# Fitting a nanobody to the PUA-like domain of an RNA methyltransferase

A lone phenylalanine is the only aromatic residue in a patch made largely of polar and charged side chains, spread mostly over strands and loops. The patch belongs to our target, a ribosomal RNA small subunit methyltransferase E PUA-like domain-containing protein from a Pelagibacterales bacterium. The binder is a nanobody of 118 residues.

Target sequence: MSNIRLFFEKSLSLNLNSTLDKSQSHYLSKVMRINIGKSFSLFNQSGEWEAKVENIDKGIVEFLVIKKLRSANREKEIWLAFAPIN

Starting nanobody: QVQLVEYGGGSVQAGGYLRLSCVASGSTSSIFLMGWYRQAPGKERELVASITSRGRTNYADSVKGRFTISRDNAKNTVYLQMNSLKPEDTAVYYCAANLYGSSGIDYWGQGTQVTVSS

Residues are numbered sequentially along each chain, without an antibody numbering scheme. All structures and binding effects here are computed, not measured. Each step alters the template, meaning the best design so far. That is initially the starting nanobody, which has no reliably modelled position on the target.

## 1. Positions 52 and 58

The first variant has leucine in place of Thr52 and histidine in place of Asn58, both in the binder's CDR2 loop. Neither original residue has contacts we can trust. Predicted binding is essentially unchanged, the placement remains uncertain, and the template stays.

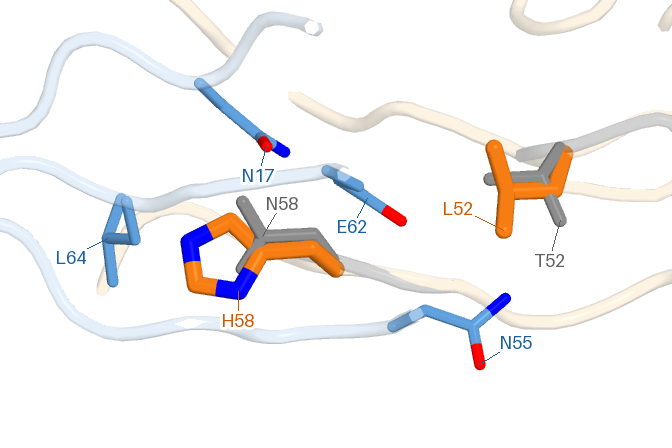
Leu52 and His58 near target Asn17, Asn55, Glu62 and Leu64, with the old binder laid onto the new pose (old side chains gray, new ones orange, target residues blue). Here and below, any dashes link polar atoms that lie close in one sampled model; some don't hold up in repeat predictions, and the text doesn't count them.

## 2. Position 100

In CDR3, leucine goes in place of Tyr100, whose partners are so far unknown. The calculation has no real preference. With neither version docked convincingly, the tie says little about the ring, and tyrosine remains.

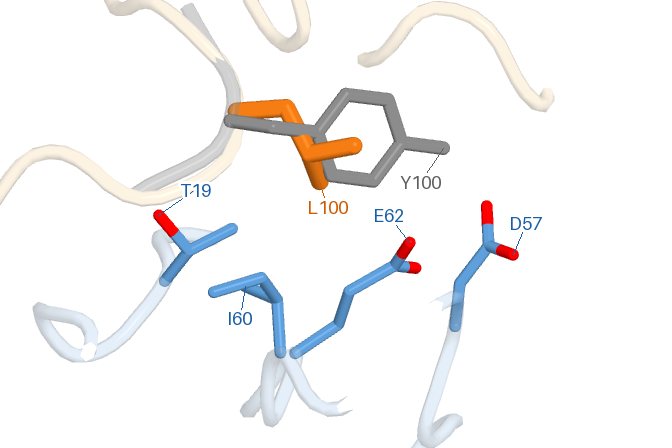
Leucine in place of Tyr100, with target Thr19, Asp57, Ile60 and Glu62.

## 3. Positions 29 and 54

This step puts threonine in place of Ser29 in CDR1 and phenylalanine in place of Arg54 in CDR2, again with no known contacts to lose. The variant is a poorer predicted binder and is dropped. It has no dependable pose either, so we cannot tell which substitution costs it.

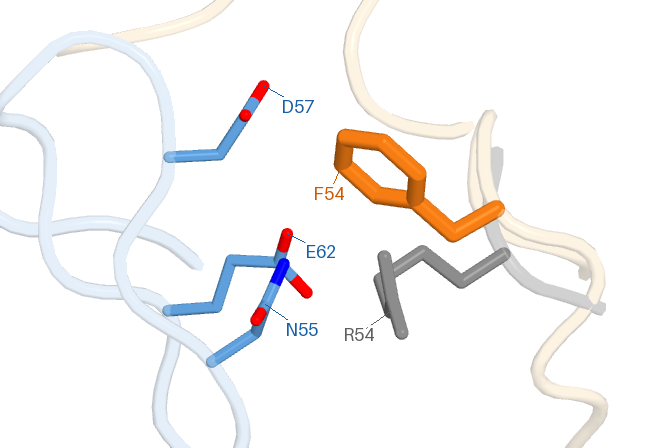
Phenylalanine in place of Arg54, with target Asn55, Asp57 and Glu62.

## 4. Positions 98 and 106

CDR3 receives histidine in place of Asn98 and glutamate in place of Asp106, two residues without established partners. The pair is predicted to bind more tightly and becomes the template.

A credible pose now appears. His98 rests against the target's Ser18 and hydrogen-bonds to it, while Glu106 makes no consistent contact. A ring that both packs and hydrogen-bonds plausibly suits this polar strand, but the substitutions arrive together, so neither can claim the gain alone.

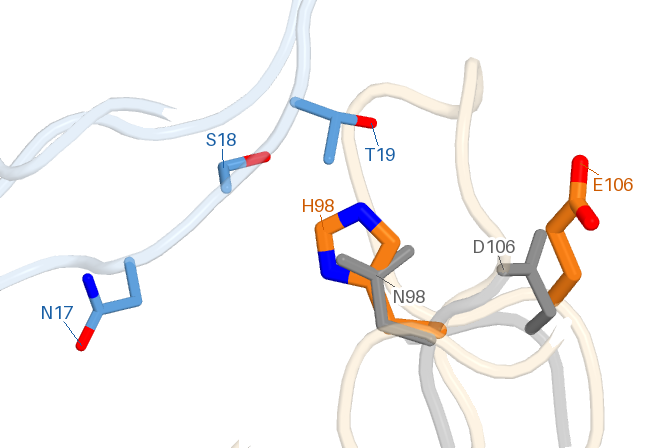
His98 and Glu106 replacing asparagine and aspartate, with target Asn17, Ser18 and Thr19.

## 5. Positions 32 and 100

Next come valine in place of Phe32 in CDR1 and methionine in place of Tyr100. Phe32 lies across the target's Asn17, Ser18, Thr19 and Glu62. Tyr100 packs against target Ile60 and Glu62, and hydrogen-bonds to the latter.

The variant scores far below the template and is discarded. Its pose is no longer reliable. Two broad rings and a hydroxyl vanish at once, and any of these losses could be responsible.

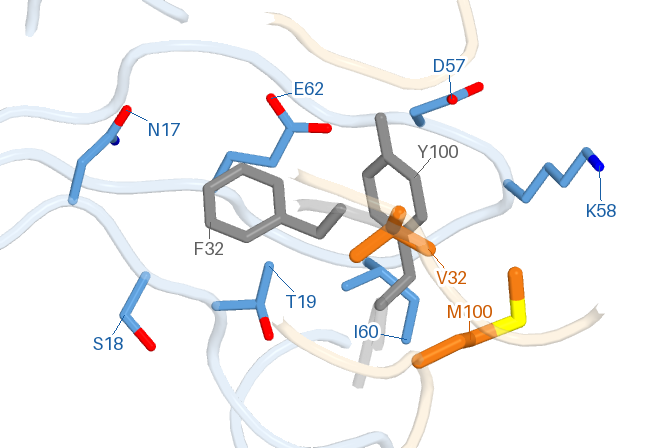
Val32 and Met100 replacing the aromatic residues, with target Asn17, Ser18, Thr19, Ile60 and Glu62.

## 6. Position 102

Here aspartate goes in place of Ser102, a CDR3 residue whose backbone hydrogen-bonds to the target's Thr19. The result is a far better predicted binder, and it takes over as the template.

The backbone at 102 now bonds to target Lys10 instead. The binder's His98 reaches target Phe8, its framework Leu47 meets Leu16, and its Arg54 packs against Glu62, although Phe32 leaves Asn17. A negative charge near Lys10 may help settle the loop, but Asp102 shows no salt bridge, and the benefit could come from the wider rearrangement.

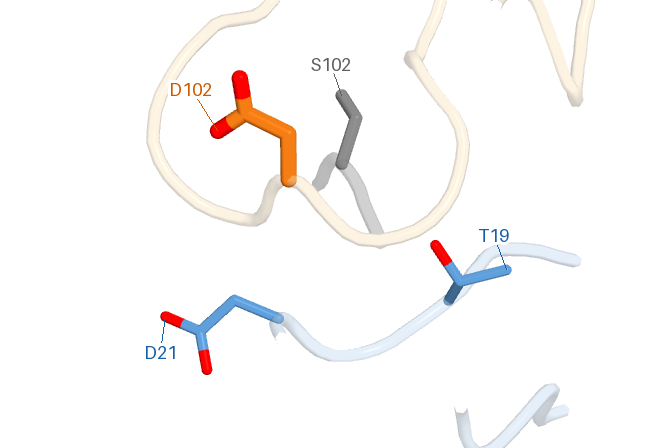
Aspartate in place of Ser102, with target Thr19 and Asp21.

## 7. Position 106

Aspartate returns in place of Glu106, which by now packs against the target's Lys10 and Ser11 and hydrogen-bonds to both the side chain and backbone of Ser11. The variant scores about level with the template, so glutamate stays.

The shorter acid keeps the Ser11 bonds and the packing on Lys10. The binder's Gly104 gains a backbone bond to Lys10, while its Ser103 loses a bond to target Asp21. Either length of acid seems to serve.

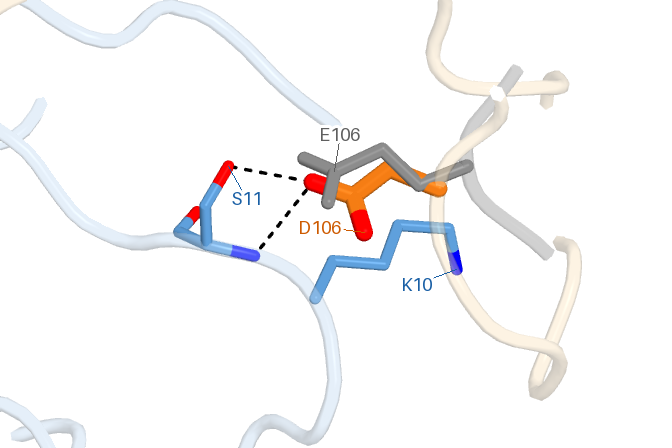
Aspartate in place of Glu106, with target Lys10 and Ser11.

## 8. Position 106

Now leucine goes in place of Glu106, the partner of target Lys10 and Ser11. This is expected to hurt badly, and it is not kept.

Leu106 finds no lasting contact. Farther off, the binder's Leu47, Arg54 and Tyr59 lose contacts with Leu16, Glu62 and Asn15, respectively. Since aspartate is tolerated, the likely requirement is a carboxylate, which can accept Ser11's hydrogen bonds as a hydrocarbon cannot.

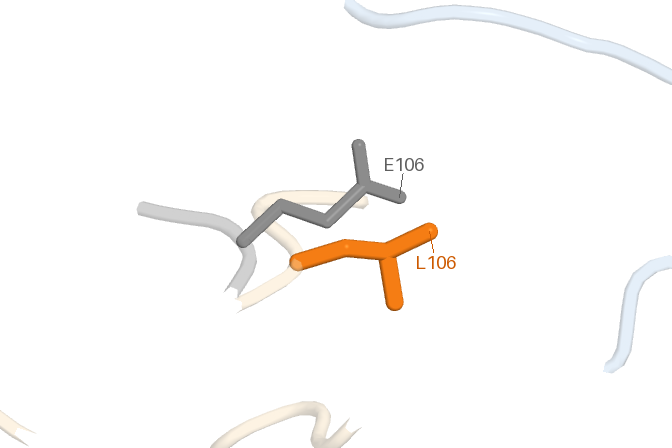
Leucine in place of Glu106, with the old binder laid onto the new pose and no target residue near enough to draw.

## 9. Position 58

This variant carries phenylalanine in place of Asn58, which only grazes the target's Asn15, Asn17 and Leu64. It is predicted to bind much more weakly, so asparagine stays.

The ring does pack against Asn15, but the binder's Tyr59 loses its backbone bond to that residue, and Leu47 comes off target Leu16. A bulky nonpolar group here may push this edge of the interface apart.

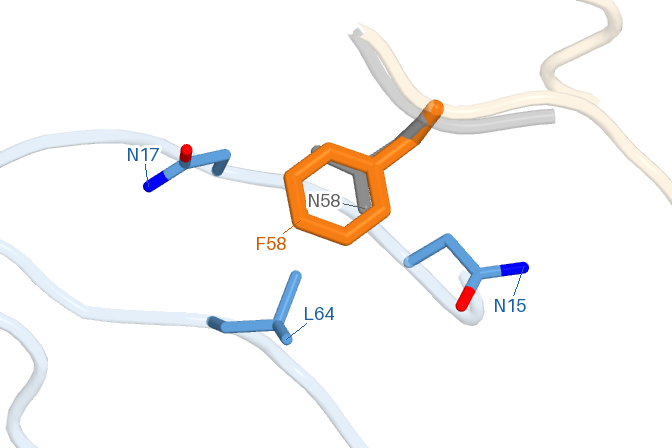
Phenylalanine in place of Asn58, with target Asn15, Asn17 and Leu64.

## 10. Position 33

In CDR1, phenylalanine goes in place of Leu33, which leans on the target's Asn17. The calculation favors the substitution, and it joins the template.

Phe33 packs against target Leu16 instead, while the binder's Tyr100 trades a hydrogen bond to Asp57 for one to Glu62. The larger side chain probably benefits from reaching a hydrophobic partner, a more natural match than an amide.

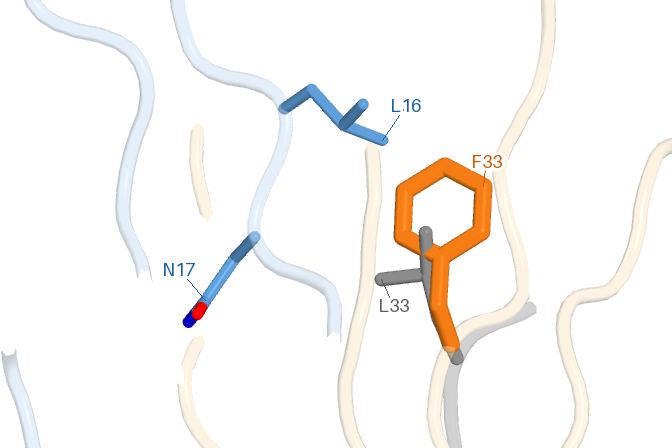
Phenylalanine in place of Leu33, with target Leu16 and Asn17.

## 11. Position 101

CDR3 takes phenylalanine in place of Gly101, whose backbone hydrogen-bonds to the target's Thr19. Predicted binding hardly moves, and glycine is retained.

The ring settles on target Ile60, and the backbones of the binder's Leu99 and Tyr100 take over the bonding to Thr19. Asp102, however, loses its backbone bond to Lys10. The gains and losses appear to cancel.

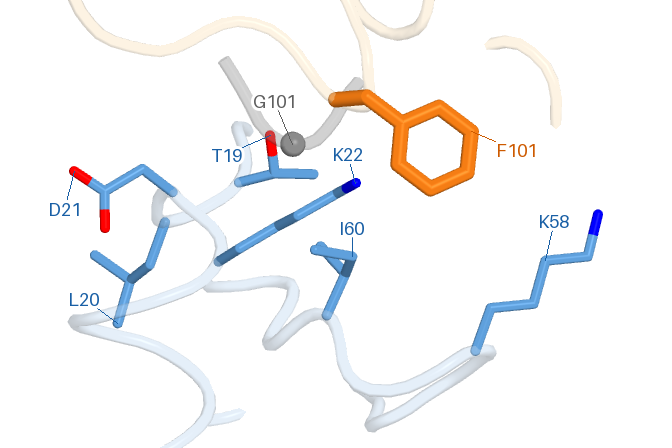
Phenylalanine in place of Gly101, with target Thr19, Leu20, Asp21 and Ile60.

## 12. Position 32

Leucine goes in place of Phe32, which covers the target's Ser18, Thr19 and Glu62. The calculation strongly disfavors this variant, and it is set aside.

The nanobody can no longer be placed with confidence. This time the substitution stands alone, so the loss traces to position 32, consistent with the valine variant in step 5. Being hydrophobic is apparently not enough, and the broad, flat ring may be needed to span these residues.

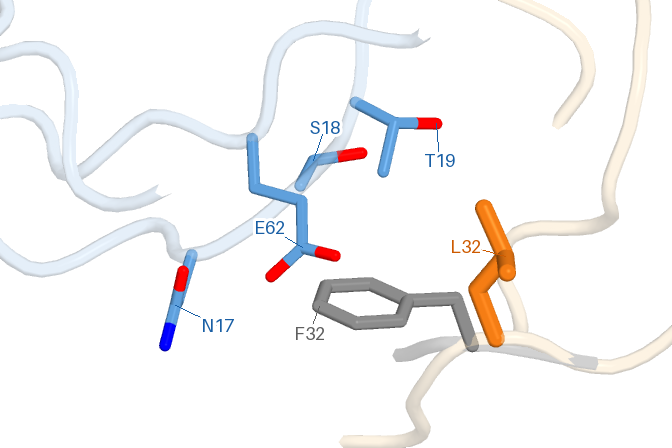
Leucine in place of Phe32, with the variant laid onto the earlier pose beside target Asn17, Ser18, Thr19 and Glu62.

## 13. Position 105

This step tries leucine in place of Ile105, a CDR3 residue that just brushes the target's Lys10. It is expected neither to help nor to hurt, so the template stands. Leucine makes the same faint contact, suggesting that branching matters little here.

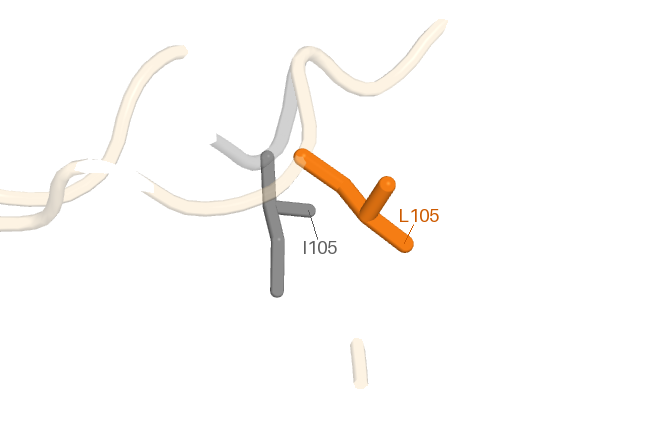
Leucine in place of Ile105, with no target residue near enough to draw.

## 14. Positions 59 and 101

The variant has histidine in place of Tyr59 in CDR2 and serine in place of Gly101. Through their backbones, the old residues bond to target Asn15 and Thr19, respectively. The pair scores about the same as the template and is not adopted.

His59 only skims Asn15, while Ser101 keeps the Thr19 bond and adds packing against Ile60. The binder's Tyr100 shifts from target Glu62 to Asp57. As in step 11, position 101 seems to have room for a side chain.

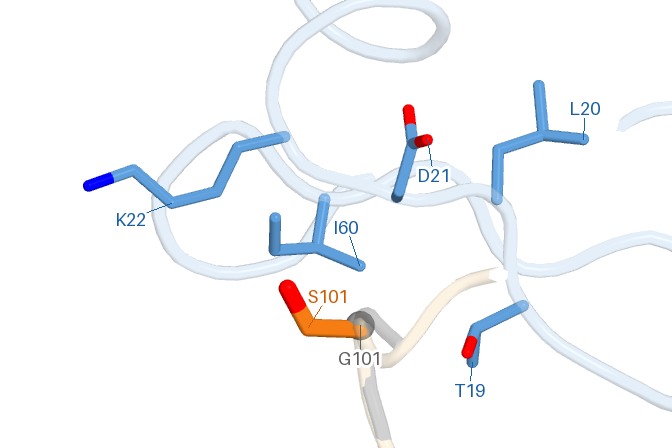
Serine in place of Gly101, with target Thr19, Leu20, Asp21 and Ile60.

## 15. Positions 102 and 106

Two starting residues come back, serine in place of Asp102 and aspartate in place of Glu106. Asp102's backbone bonds to target Lys10, and Glu106 engages both Lys10 and Ser11. The variant is a much poorer predicted binder and is not carried forward.

Ser102's backbone returns to Thr19. Asp106 forms a salt bridge with Lys10 but lacks the Ser11 bonds, and the binder's His98 loses its packing on Phe8, Lys10 and Leu16. Aspartate at 106 was harmless on an earlier template in step 7, so losing Asp102 is the likelier cause, though the two may interact.

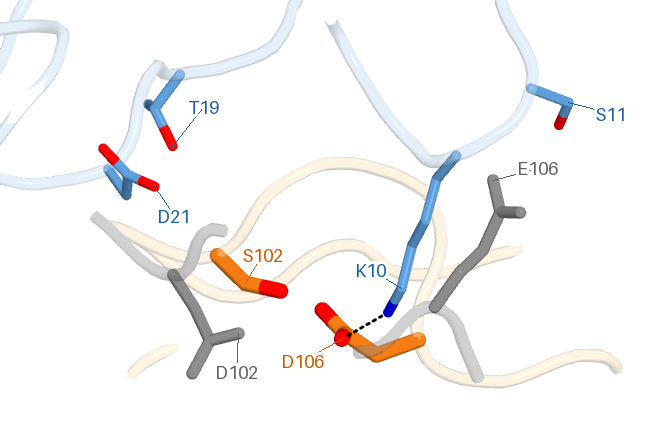
Ser102 and Asp106 replacing aspartate and glutamate, with target Lys10, Ser11, Thr19 and Asp21.

## 16. Position 59

Glutamate goes in place of Tyr59, whose backbone bonds to the target's Asn15. The calculation rates the two about equally, and tyrosine stays. Like histidine before it, Glu59 has only a glancing contact with Asn15, so that bond appears dispensable by itself.

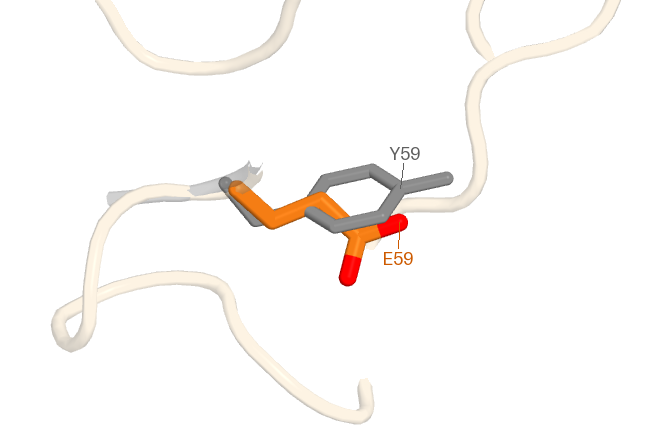
Glutamate in place of Tyr59, with no target residue near enough to draw.

## What this target wants

The best design is the template from step 10, carrying Phe33, His98, Asp102 and Glu106. It is predicted to bind far more tightly than the starting nanobody, with a confidently modelled interface.

Final nanobody: QVQLVEYGGGSVQAGGYLRLSCVASGSTSSIFFMGWYRQAPGKERELVASITSRGRTNYADSVKGRFTISRDNAKNTVYLQMNSLKPEDTAVYYCAAHLYGDSGIEYWGQGTQVTVSS

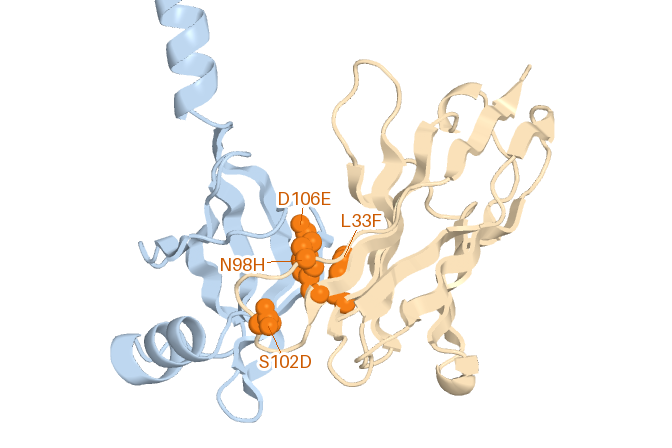
The final complex, with the target pale blue, the binder pale orange and side chains that differ from the start as orange spheres.

The predictions favor rings along the target's central strand. The binder's Phe32 covers Ser18, Thr19 and Glu62, and its Phe33 meets Leu16. His98 packs against Phe8, Lys10 and Leu16 and bonds to Ser18, while Tyr100 lies on Thr19, Ile60 and Glu62, though neither is tested alone in a reliable pose.

The calculation also favors acids near the target's Lys10 and Ser11: aspartate at binder position 102, and glutamate or, alongside Asp102, aspartate at 106. In the modelled complex, the binder's Arg54 forms salt bridges with target Asp57 and Glu62, and Arg56 with Glu54.

Binder positions 59, 101 and 105 tolerate the substitutions tried, without predicted gain. The predictions argue against a smaller aliphatic residue at 32, a bulky nonpolar ring at 58, a return to serine at 102 and a hydrocarbon side chain at 106.